Q: A proline on one of the target's strands lies beneath several side chains of a binder helix. What are the two proteins?

A: The target is a PemK/MazF family toxin from a type II toxin-antitoxin system of Paenibacillaceae, and its partner is a 67-residue minibinder. The structures and all effects on binding described here are computed, not measured.

Q: Here is the target: MRFGIMYSQGDILLIPFPYSDMSTTKQRPVLVLSNTTYNRSQSDLVVAAITSNLINKTYSIQITTDDLDEGQLRATSAVRADKIYTFSNQIVIKKFGHLKTPFFSEVKQQLMHLLNE

And the starting binder: DYEVPMSVEELADFLIKVYEKNPDLFSKKGKKLMKELIKTKDPKLKKKLAHMILMRLIFPEFFANDN

Here is the predicted structure of the unmutated complex.
């Protein structure tokens, strides 16, 4: 079907994430970076990690529930523009939010700072 | 930290649902691991299998020789 679940740039998703000790798996929030054209045409998503660990997070944007136009965060969190992953859209547990455009733009700026000399 | 732990049962149930919906997402090795996951009653083995499968789904480029 053409009309399966479609994720948009700025969506906040929950994925299962394997940690290196093999005994630990956690649900991890991620921010969709990839644009709608990519998300429709590819089976993969490009995402940035979200964490509640705010200490010494260069290239990060702090976000709260007020910065979402959909959904809620349990705590002040950080989008890590330096922690980027690609994975199948089939492993998403659920969407639970969407980041407002101005704050998504700040994420893009941090990524550009990471890439620029 | 709101990274919430998943129980072995939650992760296994999730993987089985993904496998049933899209078996082509899984490599030849991944399919073998899924068959063992579904079969096993041993919680320690189930946990190890589920983790091995999930690693292959999240980081498929590191397991390119699984076919």
């Amino acid at each position: 079907m053409r009309f399966g679940i479609m994720y948009s740039q700025g969506d906040i998703l929950l994925i299962p994430f394997p940690y290196s000790d093999m005994s630990t798996t956690k649900q991890r929030p991620v921010l969709v970076l990839s644009n709608t054209t990519y998300n429709r045409s590819q089976s993969d998503l490009v995402v940035a990690a979200i964490t509640s660990n705010l200490i010494n997070k260069t290239y990060s944007i702090q976000i709260t529930t007020d910065d979402l136009d959909e959904g809620q965060l349990r705590a002040t969190s950080a989008v890590r523009a330096d922690k980027i992953y690609t994975f199948s859209n089939q492993i998403v547990i659920k969407k639970f939010g969407h980041l407002k455009t101005p704050f998504f733009s700040e994420v893009k700026q941090q990524l550009m700072h990471l890439l620029n000399e | 930290d709101y990274e919430v732990p998943m129980s072995v049962e939650e992760l296994a149930d999730f993987l089985i649902k993904v496998y049933e919906k899209n078996p082509d997402l899984f490599s030849k090795k991944g399919k073998k691991l899924m068959k063992e996951l579904i079969k096993t009653k041993d919680p320690k083995l189930k946990k190890k299998l589920a983790h091995m499968i999930l690693m292959r789904l999240i980081f498929p480029e590191f397991f390119a020789n699984d076919n």

How do they meet?

A: That proline is target Pro18, covered by His51, Leu54, Met55 and Ile58 of binder helix 3. Binder helix 1 sets Phe14 against target Pro16 and Ile91 to Ile93. The binder's N-terminal segment forms backbone hydrogen bonds with target Thr25 and Gln27.

Q: With this as the working design, what does P5E do in that segment?

A: It is predicted to be tolerated, with no real gain. Binder Pro5 only grazes target Thr25 and Lys26, whereas glutamate rests against target Thr24. Binder Leu54 gains contact with target Thr25, but binder Asp1 loses its hydrogen bond to target Ser52. The working design is unchanged.

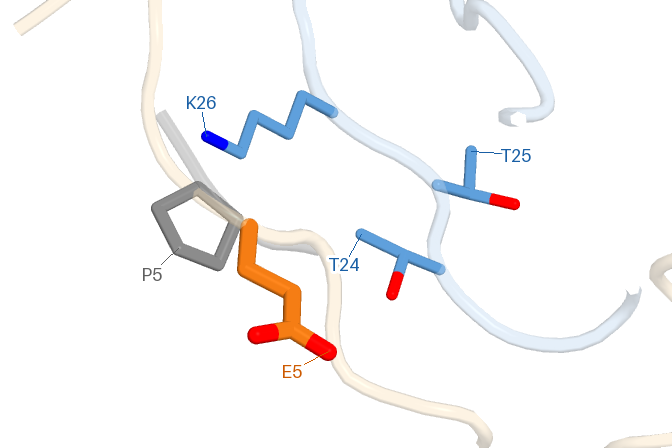
P5E near target Thr24, Thr25 and Lys26, with the old side chain gray, the new one orange and target residues blue. Dashes in these pictures mark polar contacts in a single prediction; some don't hold up in repeat predictions, and the text doesn't count them.

Q: What about F14M in helix 1?

A: Predicted affinity decreases. The binder's ring lies against target Pro16, Ile91, Val92 and Ile93, while methionine cannot be placed with confidence. A flexible chain may cover this patch less well, though that is inference. Phe14 stays.

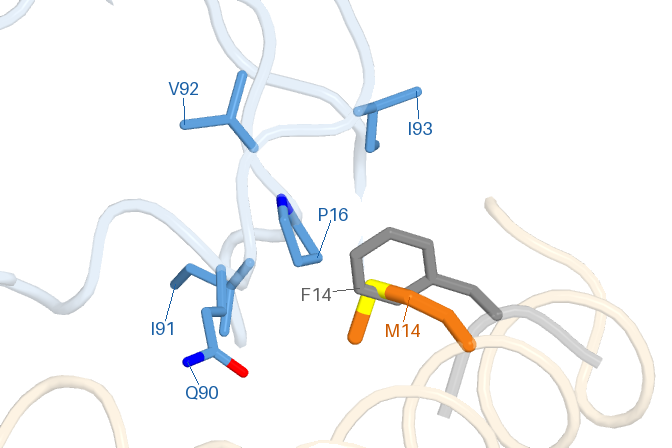
F14M beside target Pro16 and Gln90 to Ile93.

Q: And F14I?

A: This too is expected to hurt, and is set aside. Isoleucine's placement is also uncertain, so its contacts offer no explanation. Hydrophobic character alone does not seem to replace the ring.

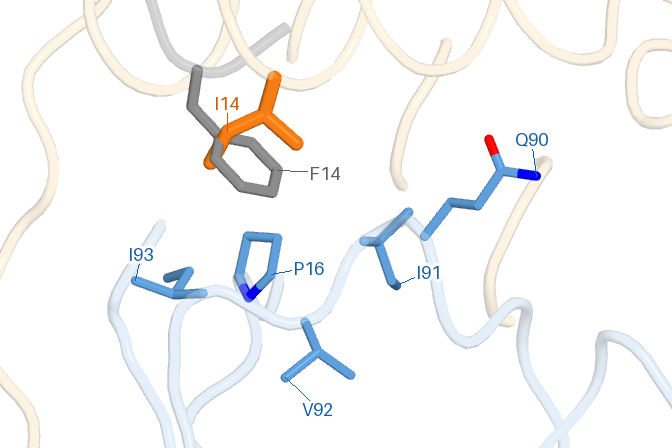
F14I with target Pro16 and Gln90 to Ile93.

Q: What happens with F14H+H51V, in helices 1 and 3?

A: The pair is predicted to be damaging. Binder His14 still meets target Pro16 and Ile93 and hydrogen-bonds to the Ile91 backbone, but lacks the old nonpolar contacts with Ile91 and Val92. Binder Val51 keeps target Met22 and loses Pro18, as binder Ile58 also does. Either replacement could be responsible, and neither is kept.

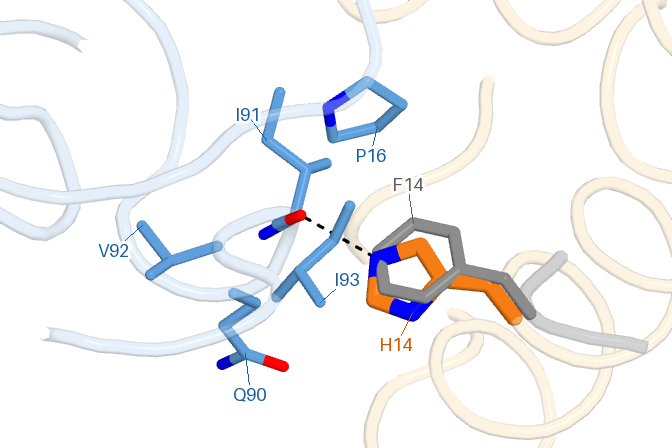
F14H near target Pro16 and Gln90 to Ile93.

Q: How does I58Q fare in helix 3?

A: It is predicted to destabilize the complex. Binder Ile58 touches target Pro18 and Ile91. Glutamine keeps Ile91, reaches target Phe87 and hydrogen-bonds to the target's Thr86 backbone, but leaves Pro18. Binder Phe59 also loses target Phe17. The new bond probably cannot repay the lost hydrophobic cover, so Ile58 remains.

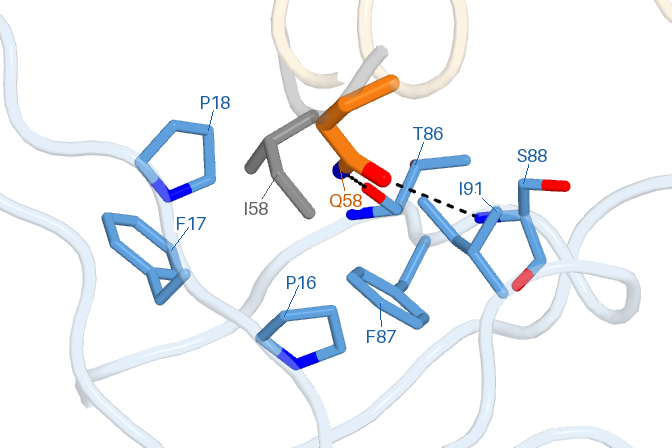
I58Q among target Pro16 to Pro18, Thr86 to Ser88, and Ile91.

Q: What of N22E, in the loop after helix 1?

A: Predicted affinity is about the same. Binder Asn22 hardly reaches target Gln90, and the longer glutamate lies against it. Meanwhile binder Glu3 loses its hydrogen bond to target Tyr19. The replacement is not adopted.

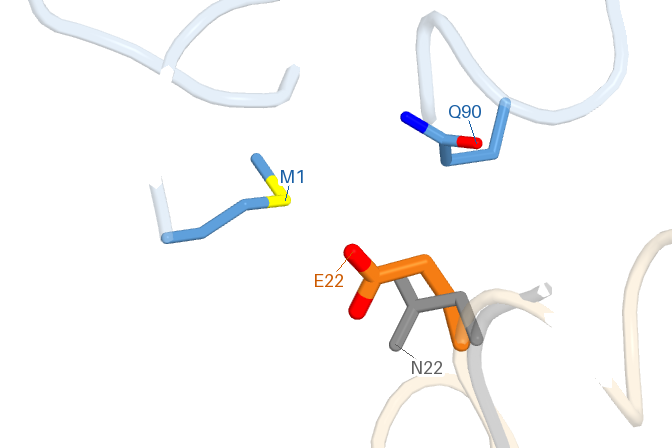
N22E with target Met1 and Gln90.

Q: And L25Y, further along that loop?

A: It is expected to hurt. Binder Leu25 rests on target Ser88. Tyrosine keeps that contact, adds a hydrogen bond to it and reaches target Gln90. These apparent gains do not explain the result, and Leu25 stays.

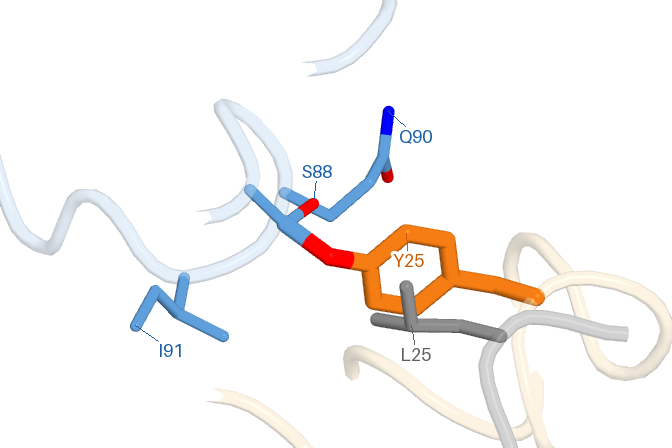
L25Y beside target Ser88, Gln90 and Ile91.

Q: What does V4R do in the N-terminal segment?

A: Predicted affinity increases, and this becomes the working design. Binder Val4 holds target Gln27 through a backbone hydrogen bond. Arginine preserves it, lies along Gln27 and adds another hydrogen bond, as a long chain with a polar tip can. Binder Tyr2 also leaves target Pro29 for Leu14 and Phe96 and bonds to Gln27 through its backbone. The benefit may come from this whole rearrangement.

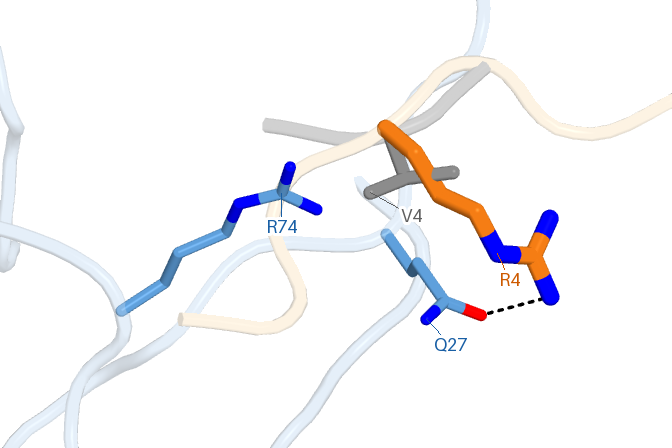
V4R with target Gln27 and Arg74.

Q: On that design, how does E3D+I58L fare?

A: The pair is predicted to be tolerated, without improvement. Binder Glu3 lies against target Arg28, while the shorter aspartate meets target Pro29 and forms a backbone hydrogen bond with Gln27. Binder Arg4 loses its added Gln27 contacts. Binder Leu58 retains target Pro18 and Ile91 and adds Phe17. Gains and losses may cancel, and neither replacement is carried forward.

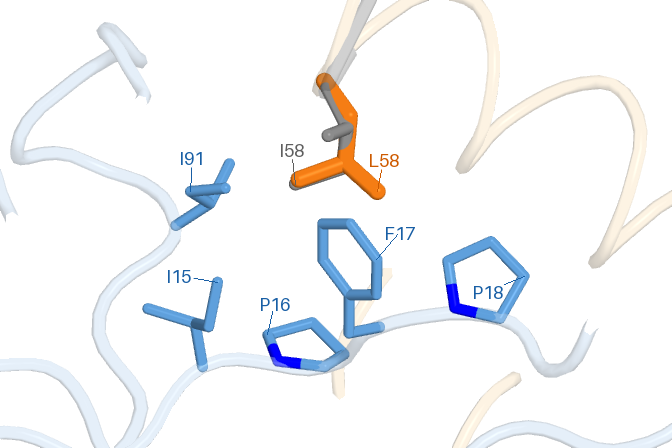
I58L near target Ile15 to Pro18 and Ile91.

Q: And I58V alone?

A: Predicted affinity barely moves. The smaller valine gives up target Ile91 but stays on Pro18, which suggests that nonpolar cover of the proline is this position's more important job. The working design keeps Ile58.

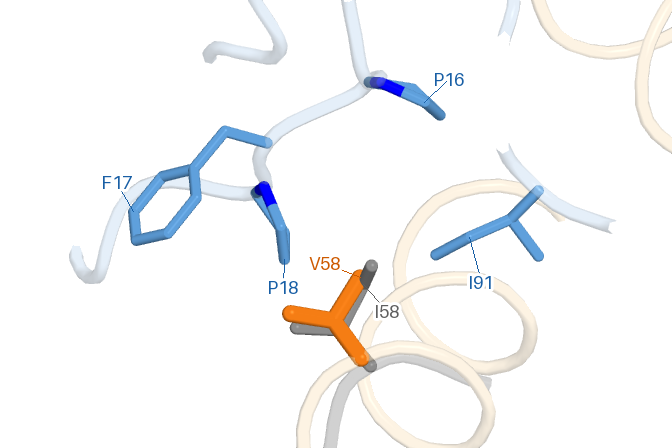
I58V with target Pro16 to Pro18 and Ile91.

Q: What about P5E+N22A?

A: Together they are predicted to stabilize the complex, and both join Arg4 in the working design. Binder Glu5 settles against target Thr24 and binder Ala22 against target Gln90, where the old residues made only glancing contact. P5E was neutral earlier, but without Arg4, and N22A has no separate test, so the credit belongs to the pair.

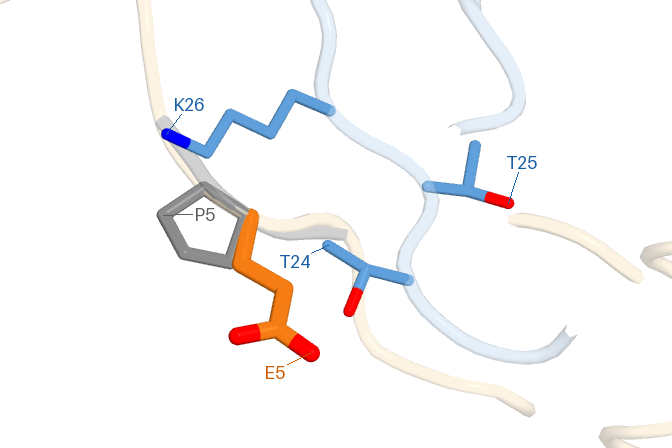
P5E beside target Thr24, Thr25 and Lys26.

Q: How does H51I do in helix 3?

A: It is predicted to be damaging. Binder His51 now touches target Pro18, Met22 and Ser23 and hydrogen-bonds to the Tyr19 backbone. Isoleucine keeps only Met22 and Ser23, and binder Ile58 slips off Pro18 too. The earlier variant containing Val51 lost the same proline contacts, so a flat, polar ring seems better suited here. His51 stays.

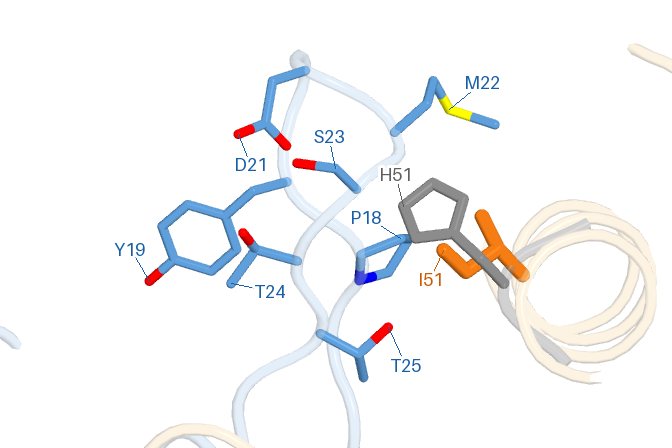
H51I among target Pro18, Tyr19 and Asp21 to Thr25.

Q: And L54F, one turn along?

A: Predicted affinity decreases sharply, and Leu54 is retained. Both side chains touch target Pro16, Phe17, Pro18 and Thr25, but the neighbors shift. Binder His51 loses target Pro18 and its bond to Tyr19, and binder Phe14 loses target Val92. The ring probably takes more room than this spot offers.

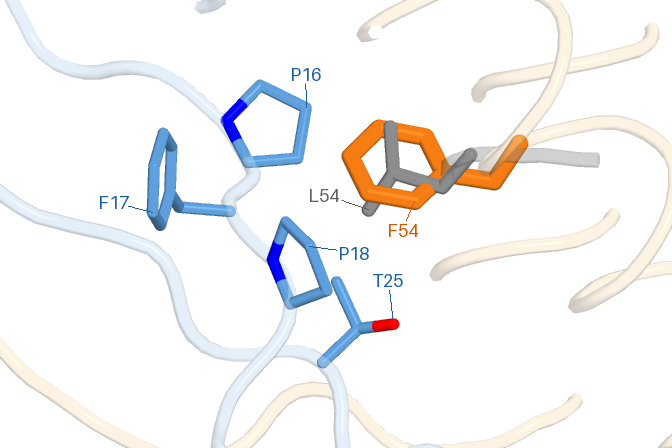
L54F against target Pro16 to Pro18 and Thr25.

Q: What does L11F do in helix 1?

A: It is expected to hurt badly. Phenylalanine meets target Thr25 just as leucine does, while binder Leu54 loses that threonine and binder His51 loses target Ser23. Crowding is a plausible cause, and Leu11 stays.

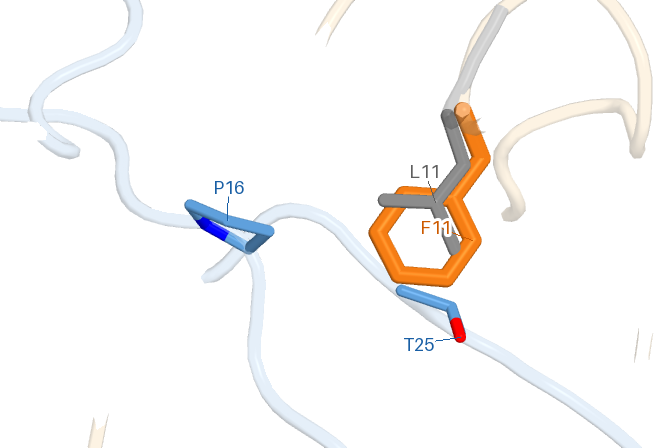
L11F with target Pro16 and Thr25.

Q: What about E3Y+K47E, in the N-terminal segment and helix 3?

A: The pair is predicted to destabilize the complex greatly. Binder Tyr3 touches target Arg28 and Pro29 and makes a backbone bond with Gln27, but cannot form glutamate's salt bridge to Arg28. At binder position 47, lysine rests on target Ser23, which glutamate scarcely reaches. The two effects cannot be separated, and both replacements are dropped.

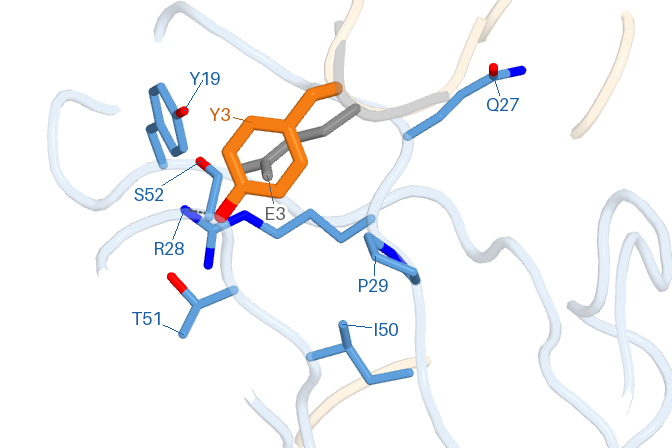
E3Y near target Tyr19, Gln27 to Pro29, and Ile50 to Ser52.

Q: And L54V?

A: It is predicted to be advantageous and enters the working design. Valine gives up target Phe17 but keeps Pro16, Pro18 and Thr25. Binder His51 gains target Thr24, binder Ile58 gains target Phe87, and binder Tyr2 bonds to the target's Gln72 backbone. A smaller side chain may let the helix sit closer, consistent with the result for phenylalanine.

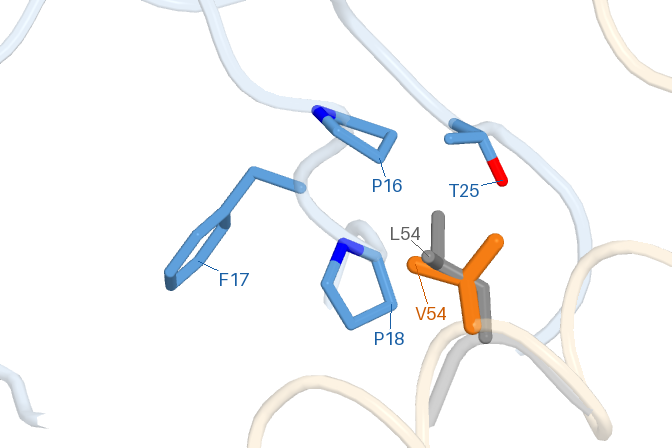
L54V against target Pro16 to Pro18 and Thr25.

Q: How does F59L fare, just past helix 3?

A: Predicted affinity decreases. Binder Phe59 spans target Phe17, Pro18 and Tyr85, while leucine holds no lasting contact with the target. The ring's reach and flat face probably suit this cluster of rings, so Phe59 remains.

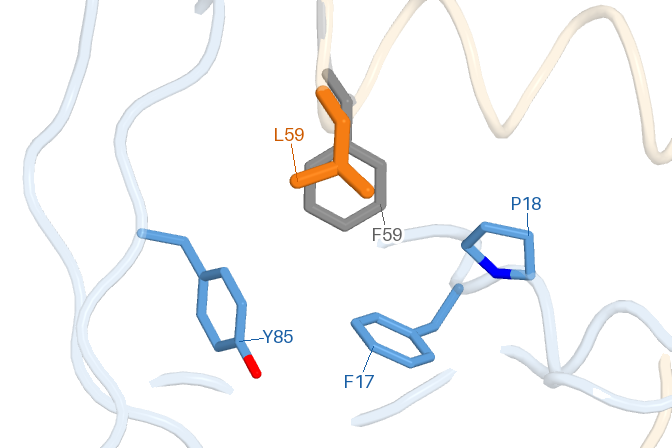
F59L beside target Phe17, Pro18 and Tyr85.

Q: What about L25W?

A: This step is expected to hurt, and is not kept. Tryptophan extends leucine's contact with target Ser88 to Gln90 and Ile91. As with tyrosine, the added contacts leave the result unexplained, although both suggest that a large aromatic fits poorly.

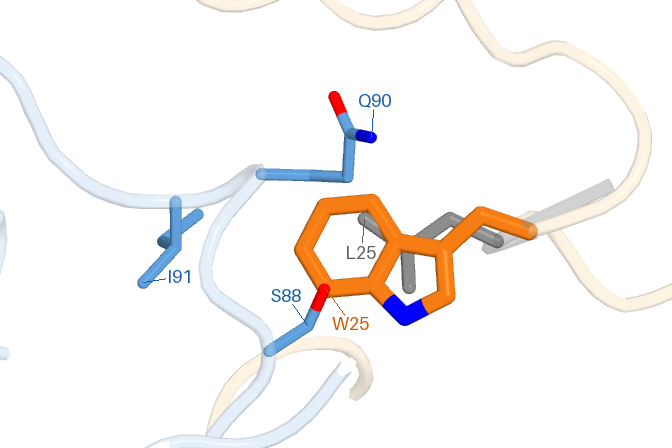
L25W with target Ser88, Gln90 and Ile91.

Q: And E3L+I58N?

A: The combination is predicted to be severely damaging, and is rejected. Neither new residue can be placed reliably. Leucine removes the charge that pairs with target Arg28, and asparagine puts a polar group where isoleucine covers target Phe17, Pro18, Phe87 and Ile91. Either or both could account for the drop.

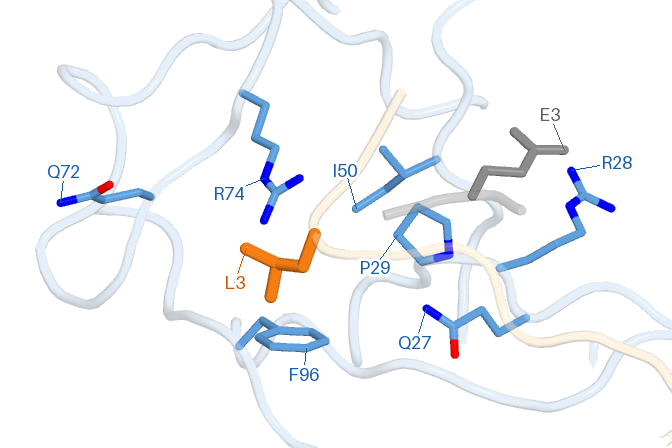
E3L laid onto the earlier design's pose, with target Gln27 to Pro29, Ile50, Gln72, Arg74 and Phe96.

Q: Which design comes out best overall?

A: The one carrying V4R+P5E+N22A+L54V. Its predicted affinity is far above that of the start, and its interface is modelled with confidence.

Its sequence is: DYEREMSVEELADFLIKVYEKAPDLFSKKGKKLMKELIKTKDPKLKKKLAHMIVMRLIFPEFFANDN

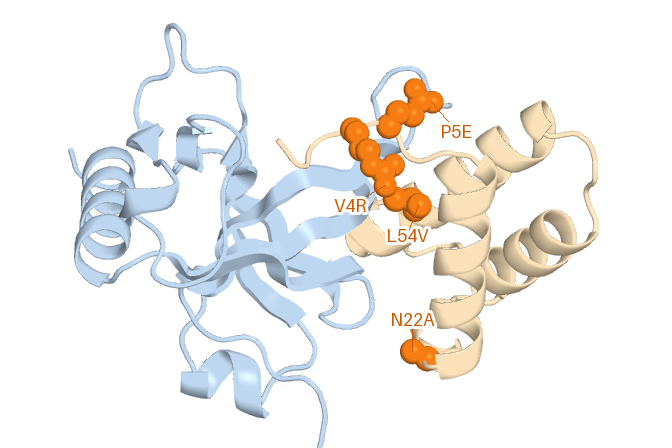
The final complex, with the target pale blue, the binder pale orange and side chains that differ from the start as orange spheres.

Q: So what does this target want from a binder?

A: The predictions favor closely fitted, mostly nonpolar cover over target Pro16 to Pro18 and Ile91. On the binder, that means phenylalanine at 14 and 59, a small valine at 54, and an aliphatic residue at 58. Histidine suits binder position 51, where it both touches target Pro18 and bonds to the Tyr19 backbone.

Along target Thr25 to Arg28, they favor an extended segment with backbone hydrogen bonds and binder Arg4 against target Gln27. An acid at binder position 3, near target Arg28, looks prudent, though it was only removed alongside other replacements. Binder Glu5 and Ala22 are favored as a pair.

They argue against aromatic bulk at binder positions 11, 25 and 54, giving up the rings at 14, 51 and 59, and polar amides at 58. Extra contacts alone do not reliably raise predicted affinity on this surface.